Minibinder design against a Zixibacteria KDO 8-phosphate phosphatase

The target is 3-deoxy-D-manno-octulosonate 8-phosphate phosphatase from a candidate division Zixibacteria bacterium, and the chain used here may be one domain of the protein.

Target sequence: MKNLTDRLRKIELVIFDVDGVLTDDTIFIGQNGAEFKRFNIADGLGIFIAKKYGLKIAFSSGRQSSATQARAKELGIIDIHQGTADKIDFYNQLKSKYNLDDENIAFVGNDLTDVNVMRQCGLAFTVPVSPSIVLKSADFITKKSGGAGVAREVLDMILDARGIDEEKRLP

The binder is a 75-residue miniprotein that meets the target mainly with its beta strands.

Starting binder sequence: MDEREFLEFKTKEEAEEFYDNYKKELIDLFKDISFEEIHDYAFEVDNDDFSVIVNLFQSGSGKWTVAISKYEVKQ

This is the structural model for those sequences.
């Protein structure tokens, strides 16, 4: 039987798109091209807890951003790839690096550049405001919108499927 | 293998009514099913033959949408 819980239990790596998933798909651009992003605090805790329980986390972004790099550093995310729309190459590199099958990998995406990975990975998530082709490529549509706790929602689902409930997630 | 259907509704109330009725239909219609409430707008029904994931959400167009994702179980 391969229901959602069984599929969630097989996940060992979660790859997050950044803009529109970890953020609300906006940036602040200041004088001299300074760029700021707003990340969600609950996502940060979700990532910290998930890593504690052995889940591998990666960030994949078409946009090069020092803010994303800083956030990854803050959260101890070593697997980060930015500045290209070619997300399949990074996906396959991580799959090889960790000796994983597609069924062990979840991808959370929200836009056209995510579709090819979403169709290949073992469990594809998206957010409600995604384009039609992205919605059609997802196995599950999150309750949270981008920047409002999407990573926390997805990671909690994976941990719940492993029997790591809210009591076990207490600090 | 995968079948995905998207139903759009003019109001939240219409979408919620369809969502609740469809949930009841799936539970009543099939034998030996497992039911799981994923959150207040998502559930799964499965047995040895199939899995169905149902999501209720408001899309980017503003329409309330029920997504129905069906998976056949194969050995």
């Amino acid at each position: 039987m391969k229901n959602l819980t069984d599929r969630l239990r097989k996940i060992e790596l979660v790859i997050f798109d950044v803009d529109g998933v970890l953020t609300d798909d906006t940036i602040f651009i200041g004088q001299n091209g300074a760029e700021f992003k707003r990340f969600n605090i609950a996502d940060g805790l979700g990532i910290f807890i998930a890593k504690k329980y052995g889940l591998k986390i990666a960030f994949s972004s078409g946009r090069q951003s020092s803010a994303t790099q800083a956030r990854a550093k803050e959260l101890g995310i070593i697997d980060i790839h930015q500045g290209t729309a070619d997300k399949i190459d990074f996906y396959n590199q991580l799959k090889s690096k960790y000796n994983l099958d597609d069924e062990n990998i979840a991808f959370v995406g929200n836009d056209l550049t995510d579709v090819n990975v979403m169709r290949q990975c073992g469990l594809a998530f998206t957010v409600p405001v995604s384009p039609s082709i992205v919605l059609k490529s997802a196995d599950f549509i999150t309750k949270k919108s981008g920047g409002a706790g999407v990573a926390r929602e997805v990671l909690d689902m994976i941990l719940d499927a492993r029997g790591i409930d809210e009591e076990k997630r207490l600090p | 293998m995968d079948e995905r259907e998207f139903l759009e509704f003019k109001t939240k109330e219409e979408a919620e009514e369809f969502y609740d009725n469809y949930k009841k239909e799936l539970i009543d219609l099939f034998k030996d099913i497992s039911f799981e409430e994923i959150h207040d707008y998502a559930f799964e029904v499965d047995n040895d033959d199939f899995s169905v994931i149902v999501n209720l959400f408001q899309s980017g167009s503003g329409k309330w949408t029920v997504a129905i994702s069906k998976y056949e179980v194969k050995q």

The site joins the start of the target chain, around Asn3, Leu4 and Thr5, to a stretch of loop and helix from Pro128 to Lys143. It mixes hydrophobic side chains with charged ones and with exposed backbone. All structures and binding effects described here, however plausible, are computed predictions and have not been measured. Each variant is built on the best design so far, called the incumbent, and compared with it.

Variant 1. Against the target, D46Y makes for a better predicted binder. Asp46, on the binder's third strand, lies against the target's Asn3 and forms a hydrogen bond with it. Tyr46 keeps the packing and gives up the bond. That bond therefore looks dispensable, and a broad, uncharged ring may cover Asn3 better than a small carboxylate, which is costly to take out of water. D46Y is carried forward.

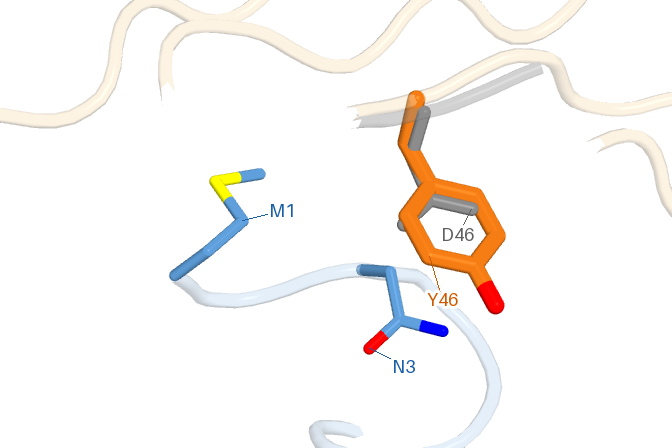
D46Y is shown near target Met1 and Asn3, with the old side chain in gray, the new one in orange and target residues in blue. Throughout, dashed lines are the polar contacts of just the one model drawn; a bond that most other predictions lack is treated as absent in the text.

Variant 2. Under H39Y, predicted binding to the target is worse. His39, on the second strand, rests against the target's Lys143. Tyr39 keeps that contact, reaches Phe140 and forms hydrogen bonds to the backbone of Ile141 and Lys143, while the binder's Tyr46 picks up target Met1. These added contacts do not explain the decline, and they show that a busier interface need not be a more favorable one. The incumbent stays.

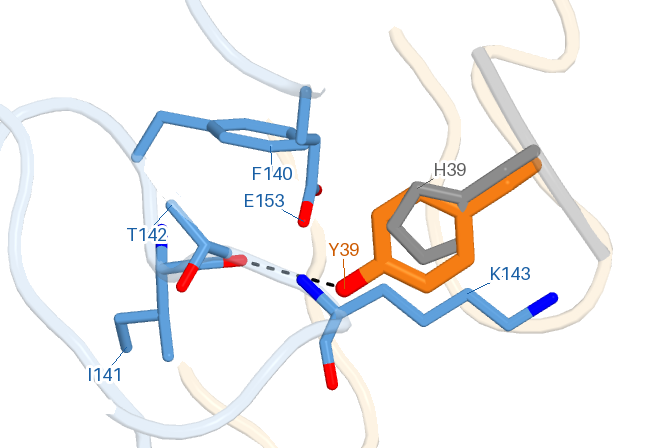
H39Y is shown with target Phe140, Ile141, Thr142, Lys143 and Glu153.

Variant 3. As a variant of the incumbent, D48N is predicted to be about as effective a binder. Asp48 sits in a binder loop and only grazes the target's Met1, and Asn48 has no lasting contact at all. Removing a charge this far out on the rim seems to matter little. The edit is not kept.

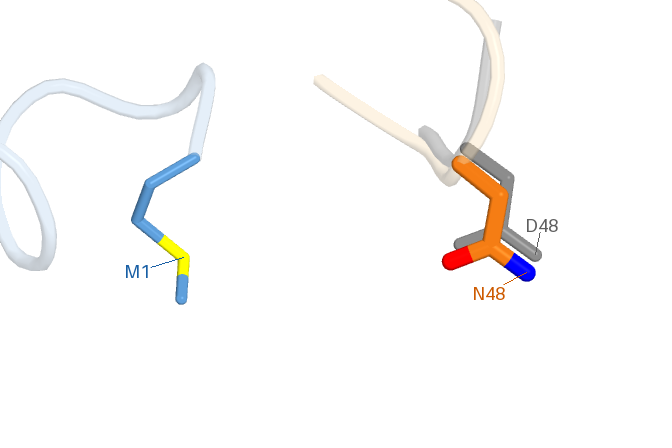
D48N is shown with target Met1.

Variant 4. It would seem that N47Y leaves predicted affinity for the target lower. Asn47, on the third strand, brushes the target's Met1, whereas Tyr47 finds no stable partner on the target. So faint a lost contact hardly accounts for the result. The ring may instead disturb the binder's neighboring loop, though the contacts cannot show this. The incumbent keeps Asn47.

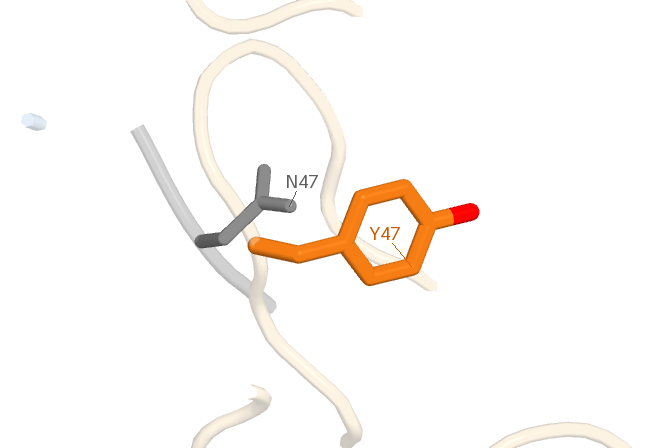
N47Y is shown with no target residue near enough to be drawn.

Variant 5. Note on E44Y: predicted binding stays roughly put. Glu44, on the third strand, packs against the target's Asn3 and Leu4 and forms a hydrogen bond to the Leu4 backbone. Tyr44 moves along the target chain, touching Leu4 and Thr5 and bonding to both the backbone and side chain of Thr5. The binder's Ile38 also trades Leu4 for Met157. One arrangement apparently replaces another of similar worth, and Glu44 is retained.

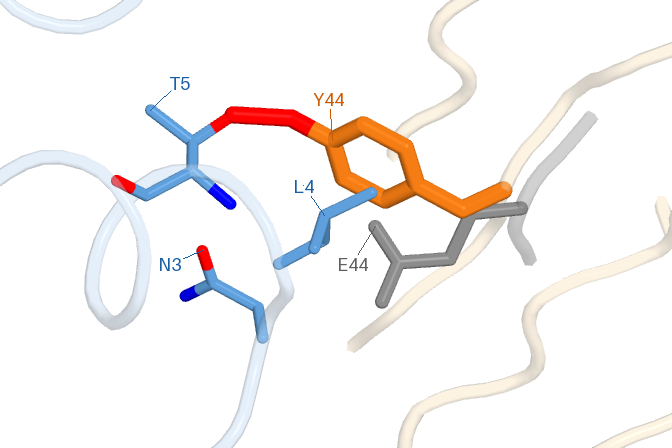
E44Y is shown with target Asn3, Leu4 and Thr5.

Variant 6. Against the target, V73K makes for an essentially unchanged binder in the prediction. Val73, in the binder's tail, lies against the target's Met1. Lys73 only skims that residue and finds no charged partner. Loosening this small contact with the end of the target chain appears to cost little, and the incumbent stands.

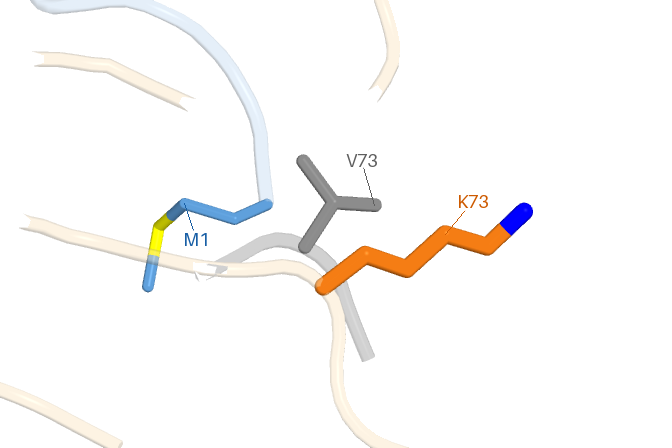
V73K is shown with target Met1.

Variant 7. Under E36D, Y46F and S51P together, modelled binding is worse. On the second strand, Glu36 forms a hydrogen bond with the target's Thr5, which the shorter Asp36 scarcely reaches. Phe46 keeps the contact that Tyr46 has with Asn3 and adds Met1. On the fourth strand, a faint contact from Ser51 to Asn3 becomes an equally faint one from Pro51 to Lys2. The lost Thr5 bond is a plausible cost, as is proline, which lacks the backbone NH used in strand pairing. The effects cannot be separated, and none of these edits is kept.

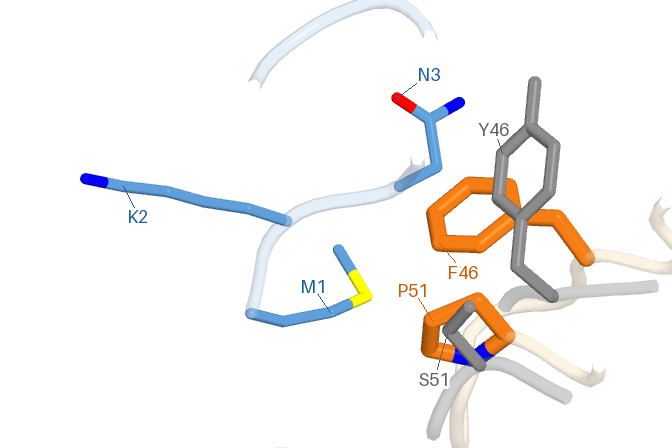
Y46F and S51P are shown with target Met1, Lys2 and Asn3.

Variant 8. As a variant of the incumbent, R4K is a stronger predicted binder of the target. Arg4, on the first strand, lies along the target's Lys136 and donates hydrogen bonds to the backbone of Leu135 and Ala138. Lys4 keeps the Lys136 packing and the Ala138 bond but releases Leu135. A positive tip suits backbone carbonyls, and the slimmer amine may fit here more easily than a guanidinium, although the contacts alone do not explain the gain. R4K joins the incumbent.

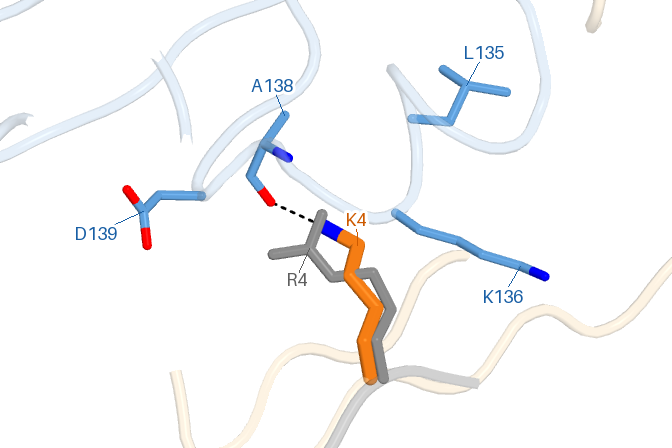
R4K is shown with target Leu135, Lys136, Ala138 and Asp139.

Variant 9. It would seem that G60E leaves computed affinity about where it was. Gly60, in a binder loop, is only just in reach of the target's Pro128 and Val129. Glu60 settles against Val129, but its carboxylate gains no polar partner on the target. A little extra packing at the edge of the site evidently buys little, and Gly60 stays.

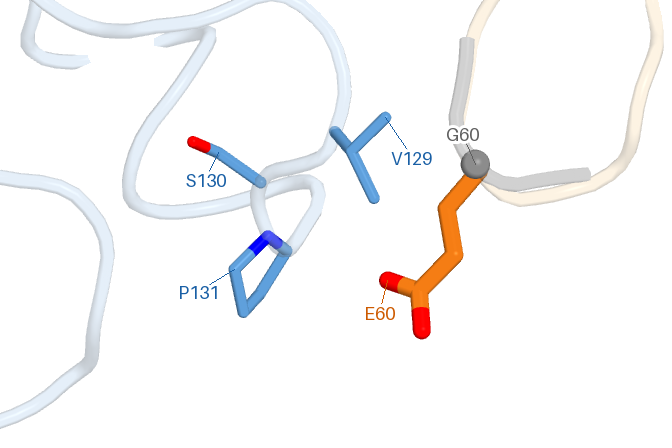
G60E is shown with target Val129, Ser130 and Pro131.

Variant 10. Note on M1I: modelled binding holds about level. The binder's Met1 hovers near the target's Lys136, Ala138 and Asp139, and Ile1 makes firmer contact with Asp139 alone. A hydrocarbon side chain has little to offer a carboxylate, and a chain end is probably too mobile to anchor much. The edit is set aside.

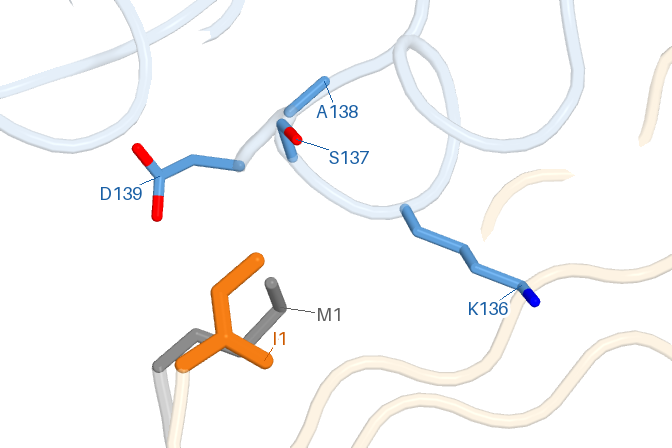
M1I is shown with target Lys136, Ser137, Ala138 and Asp139.

Variant 11. Against the target, N55F makes for a worse predicted binder. Asn55, on the fourth strand, sits against the target's Phe140 and Ile141 and forms a hydrogen bond to the Ile141 backbone. Phe55 touches the same residues but cannot make that bond, and the binder's Ile53 loses its hold on Phe140. The likely reading is that, despite its hydrophobic neighbors, this spot needs a compact polar group to satisfy the target backbone without crowding the sheet. Asn55 remains.

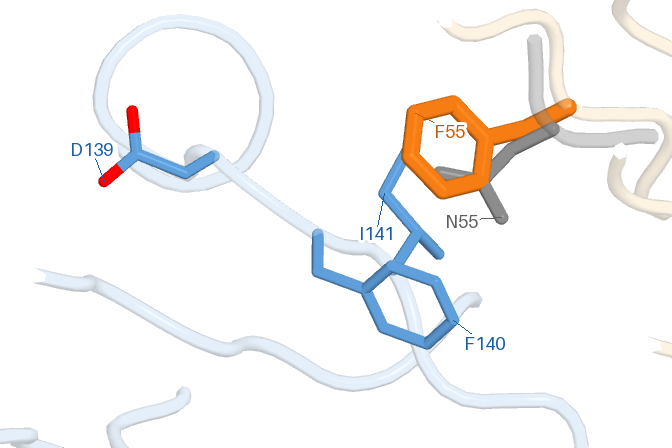
N55F is shown with target Asp139, Phe140 and Ile141.

Variant 12. Under F6Y, binding to the target is expected to be worse. Phe6, on the first strand, packs against the target's Leu135 and Lys136. Tyr6 keeps Lys136 but leaves Leu135 for Ser132, and a new salt bridge from binder Lys4 to target Asp139 does not make up the difference. The added hydroxyl probably draws the ring away from a useful hydrophobic contact. The incumbent is unchanged.

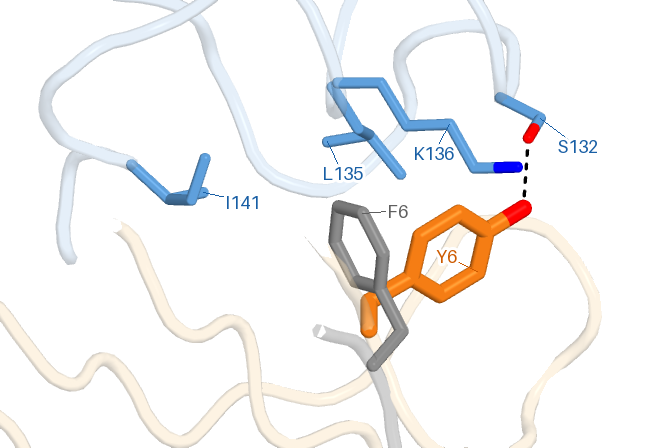
F6Y is shown with target Ser132, Leu135, Lys136 and Ile141.

Variant 13. As a variant of the incumbent, F6I is predicted to bind the target more strongly. Where Phe6 spans the target's Leu135 and Lys136, Ile6 concentrates on Leu135. Together with the tyrosine result, this suggests that nonpolar contact with Leu135 is what counts and that an aromatic ring is unnecessary. Isoleucine is also beta-branched, which generally suits a strand. F6I is carried forward.

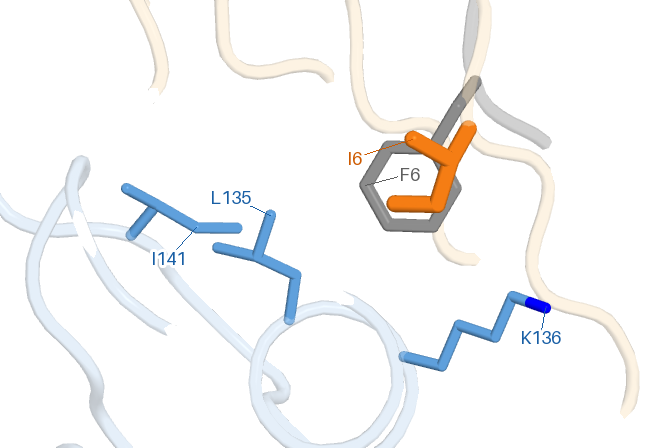
F6I is shown with target Leu135, Lys136 and Ile141.

Variant 14. It would seem that H39Y, Y41D and V73F together leave predicted affinity higher. His39 touches only the target's Lys143, while Tyr39 also packs against Phe140 and Glu153 and forms a hydrogen bond with Glu153. In the following loop, Tyr41 has no steady partner, but Asp41 makes a salt bridge to Lys143. In the tail, Val73 just reaches target Lys2, whereas Phe73 covers both Met1 and Lys2. The binder's Ile38 loses Leu4. H39Y alone is unfavorable in variant 2, where its hydroxyl binds backbone instead of Glu153, so its value may depend on its surroundings, or the other edits may outweigh it. No single edit can be credited, and all three enter the incumbent.

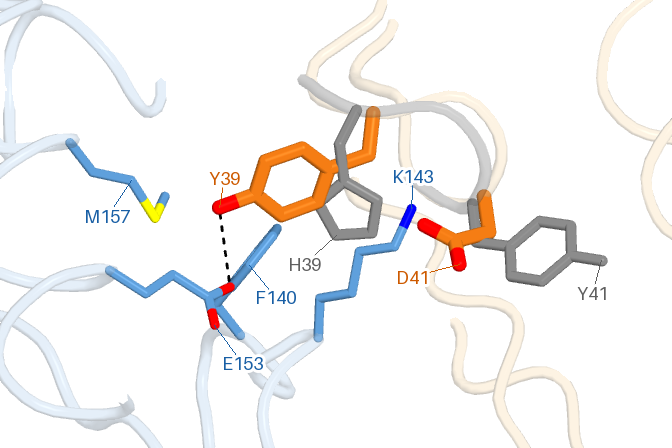
H39Y and Y41D are shown with target Phe140, Lys143, Glu153 and Met157.

Variant 15. Note on Y39Q, I53Y and F73V together: predicted binding goes down. Gln39 keeps the hydrogen bond to the target's Glu153 but gives up Phe140 and Lys143. On the fourth strand, Ile53 packs against Leu4 and Phe140. Tyr53 abandons Phe140, lying against Asn3, Leu4 and Asp139 and bonding to Arg7 and the backbone of Lys2 and Leu4. Val73 retains Lys2 but loses Met1. Elsewhere in the binder, Ile38 regains Leu4 and Ser51 bonds to the Lys2 backbone, while the salt bridge from Asp41 to Lys143 lapses into simple contact. The new hydrogen bonds apparently fail to repay the lost packing and charge pairing, though blame cannot be assigned to one edit. The incumbent stays.

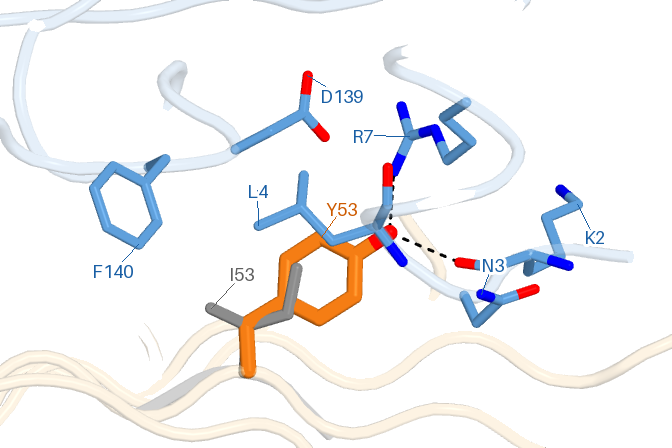
I53Y is shown with target Lys2, Asn3, Leu4, Arg7, Asp139 and Phe140.

The best design overall is variant 14, which carries R4K, F6I, H39Y, Y41D, D46Y and V73F. It is predicted to bind far better than the starting design, and its interface is modelled with confidence.

Final binder sequence: MDEKEILEFKTKEEAEEFYDNYKKELIDLFKDISFEEIYDDAFEVYNDDFSVIVNLFQSGSGKWTVAISKYEFKQ

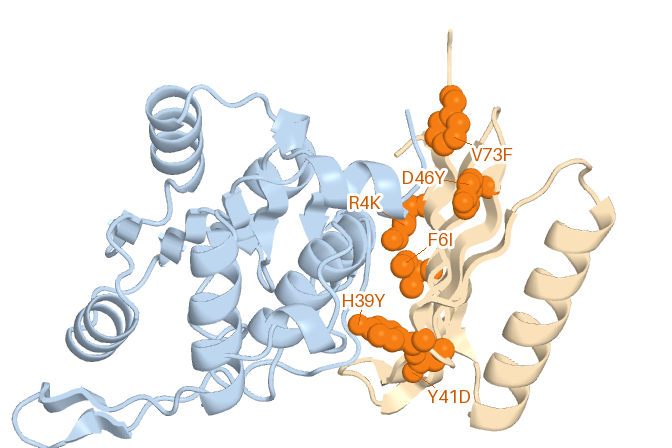
The final complex is shown with the target in pale blue, the binder in pale orange and the side chains that differ from the start as orange spheres.

The predictions favor a binder that covers the target's hydrophobic residues while satisfying the backbone between them. Binder Ile38, Ala42 and Ile53 surround target Phe140, with Ile53 also reaching Leu4, and Phe57 lies over Pro128, Leu135 and Ile141. Position 6 does best with a branched nonpolar side chain against Leu135. Among these contacts, a small polar residue at 55 serves the Ile141 backbone, and lysine is preferred to arginine at 4, where it meets the Ala138 backbone.

Around the edge, the favored design has tyrosine at 46 over target Asn3, Glu36 reaching Thr5 and Tyr71 bonding to Asp139. Position 44 accepts glutamate or tyrosine. Asp40 and Asp41 pair with target Lys143, Tyr39 bonds to Glu153, and Phe73 covers the start of the target chain, although the residues at 39, 41 and 73 are supported only as a set.

The predictions argue against phenylalanine at 55, tyrosine at 6 or 47, and tyrosine at 39 as a lone edit. They also disfavor the combinations that shorten Glu36 while putting proline in a strand, or that trade Phe140 packing for peripheral hydrogen bonds. The substitutions tried at positions 1, 48 and 60 on the rim make little predicted difference.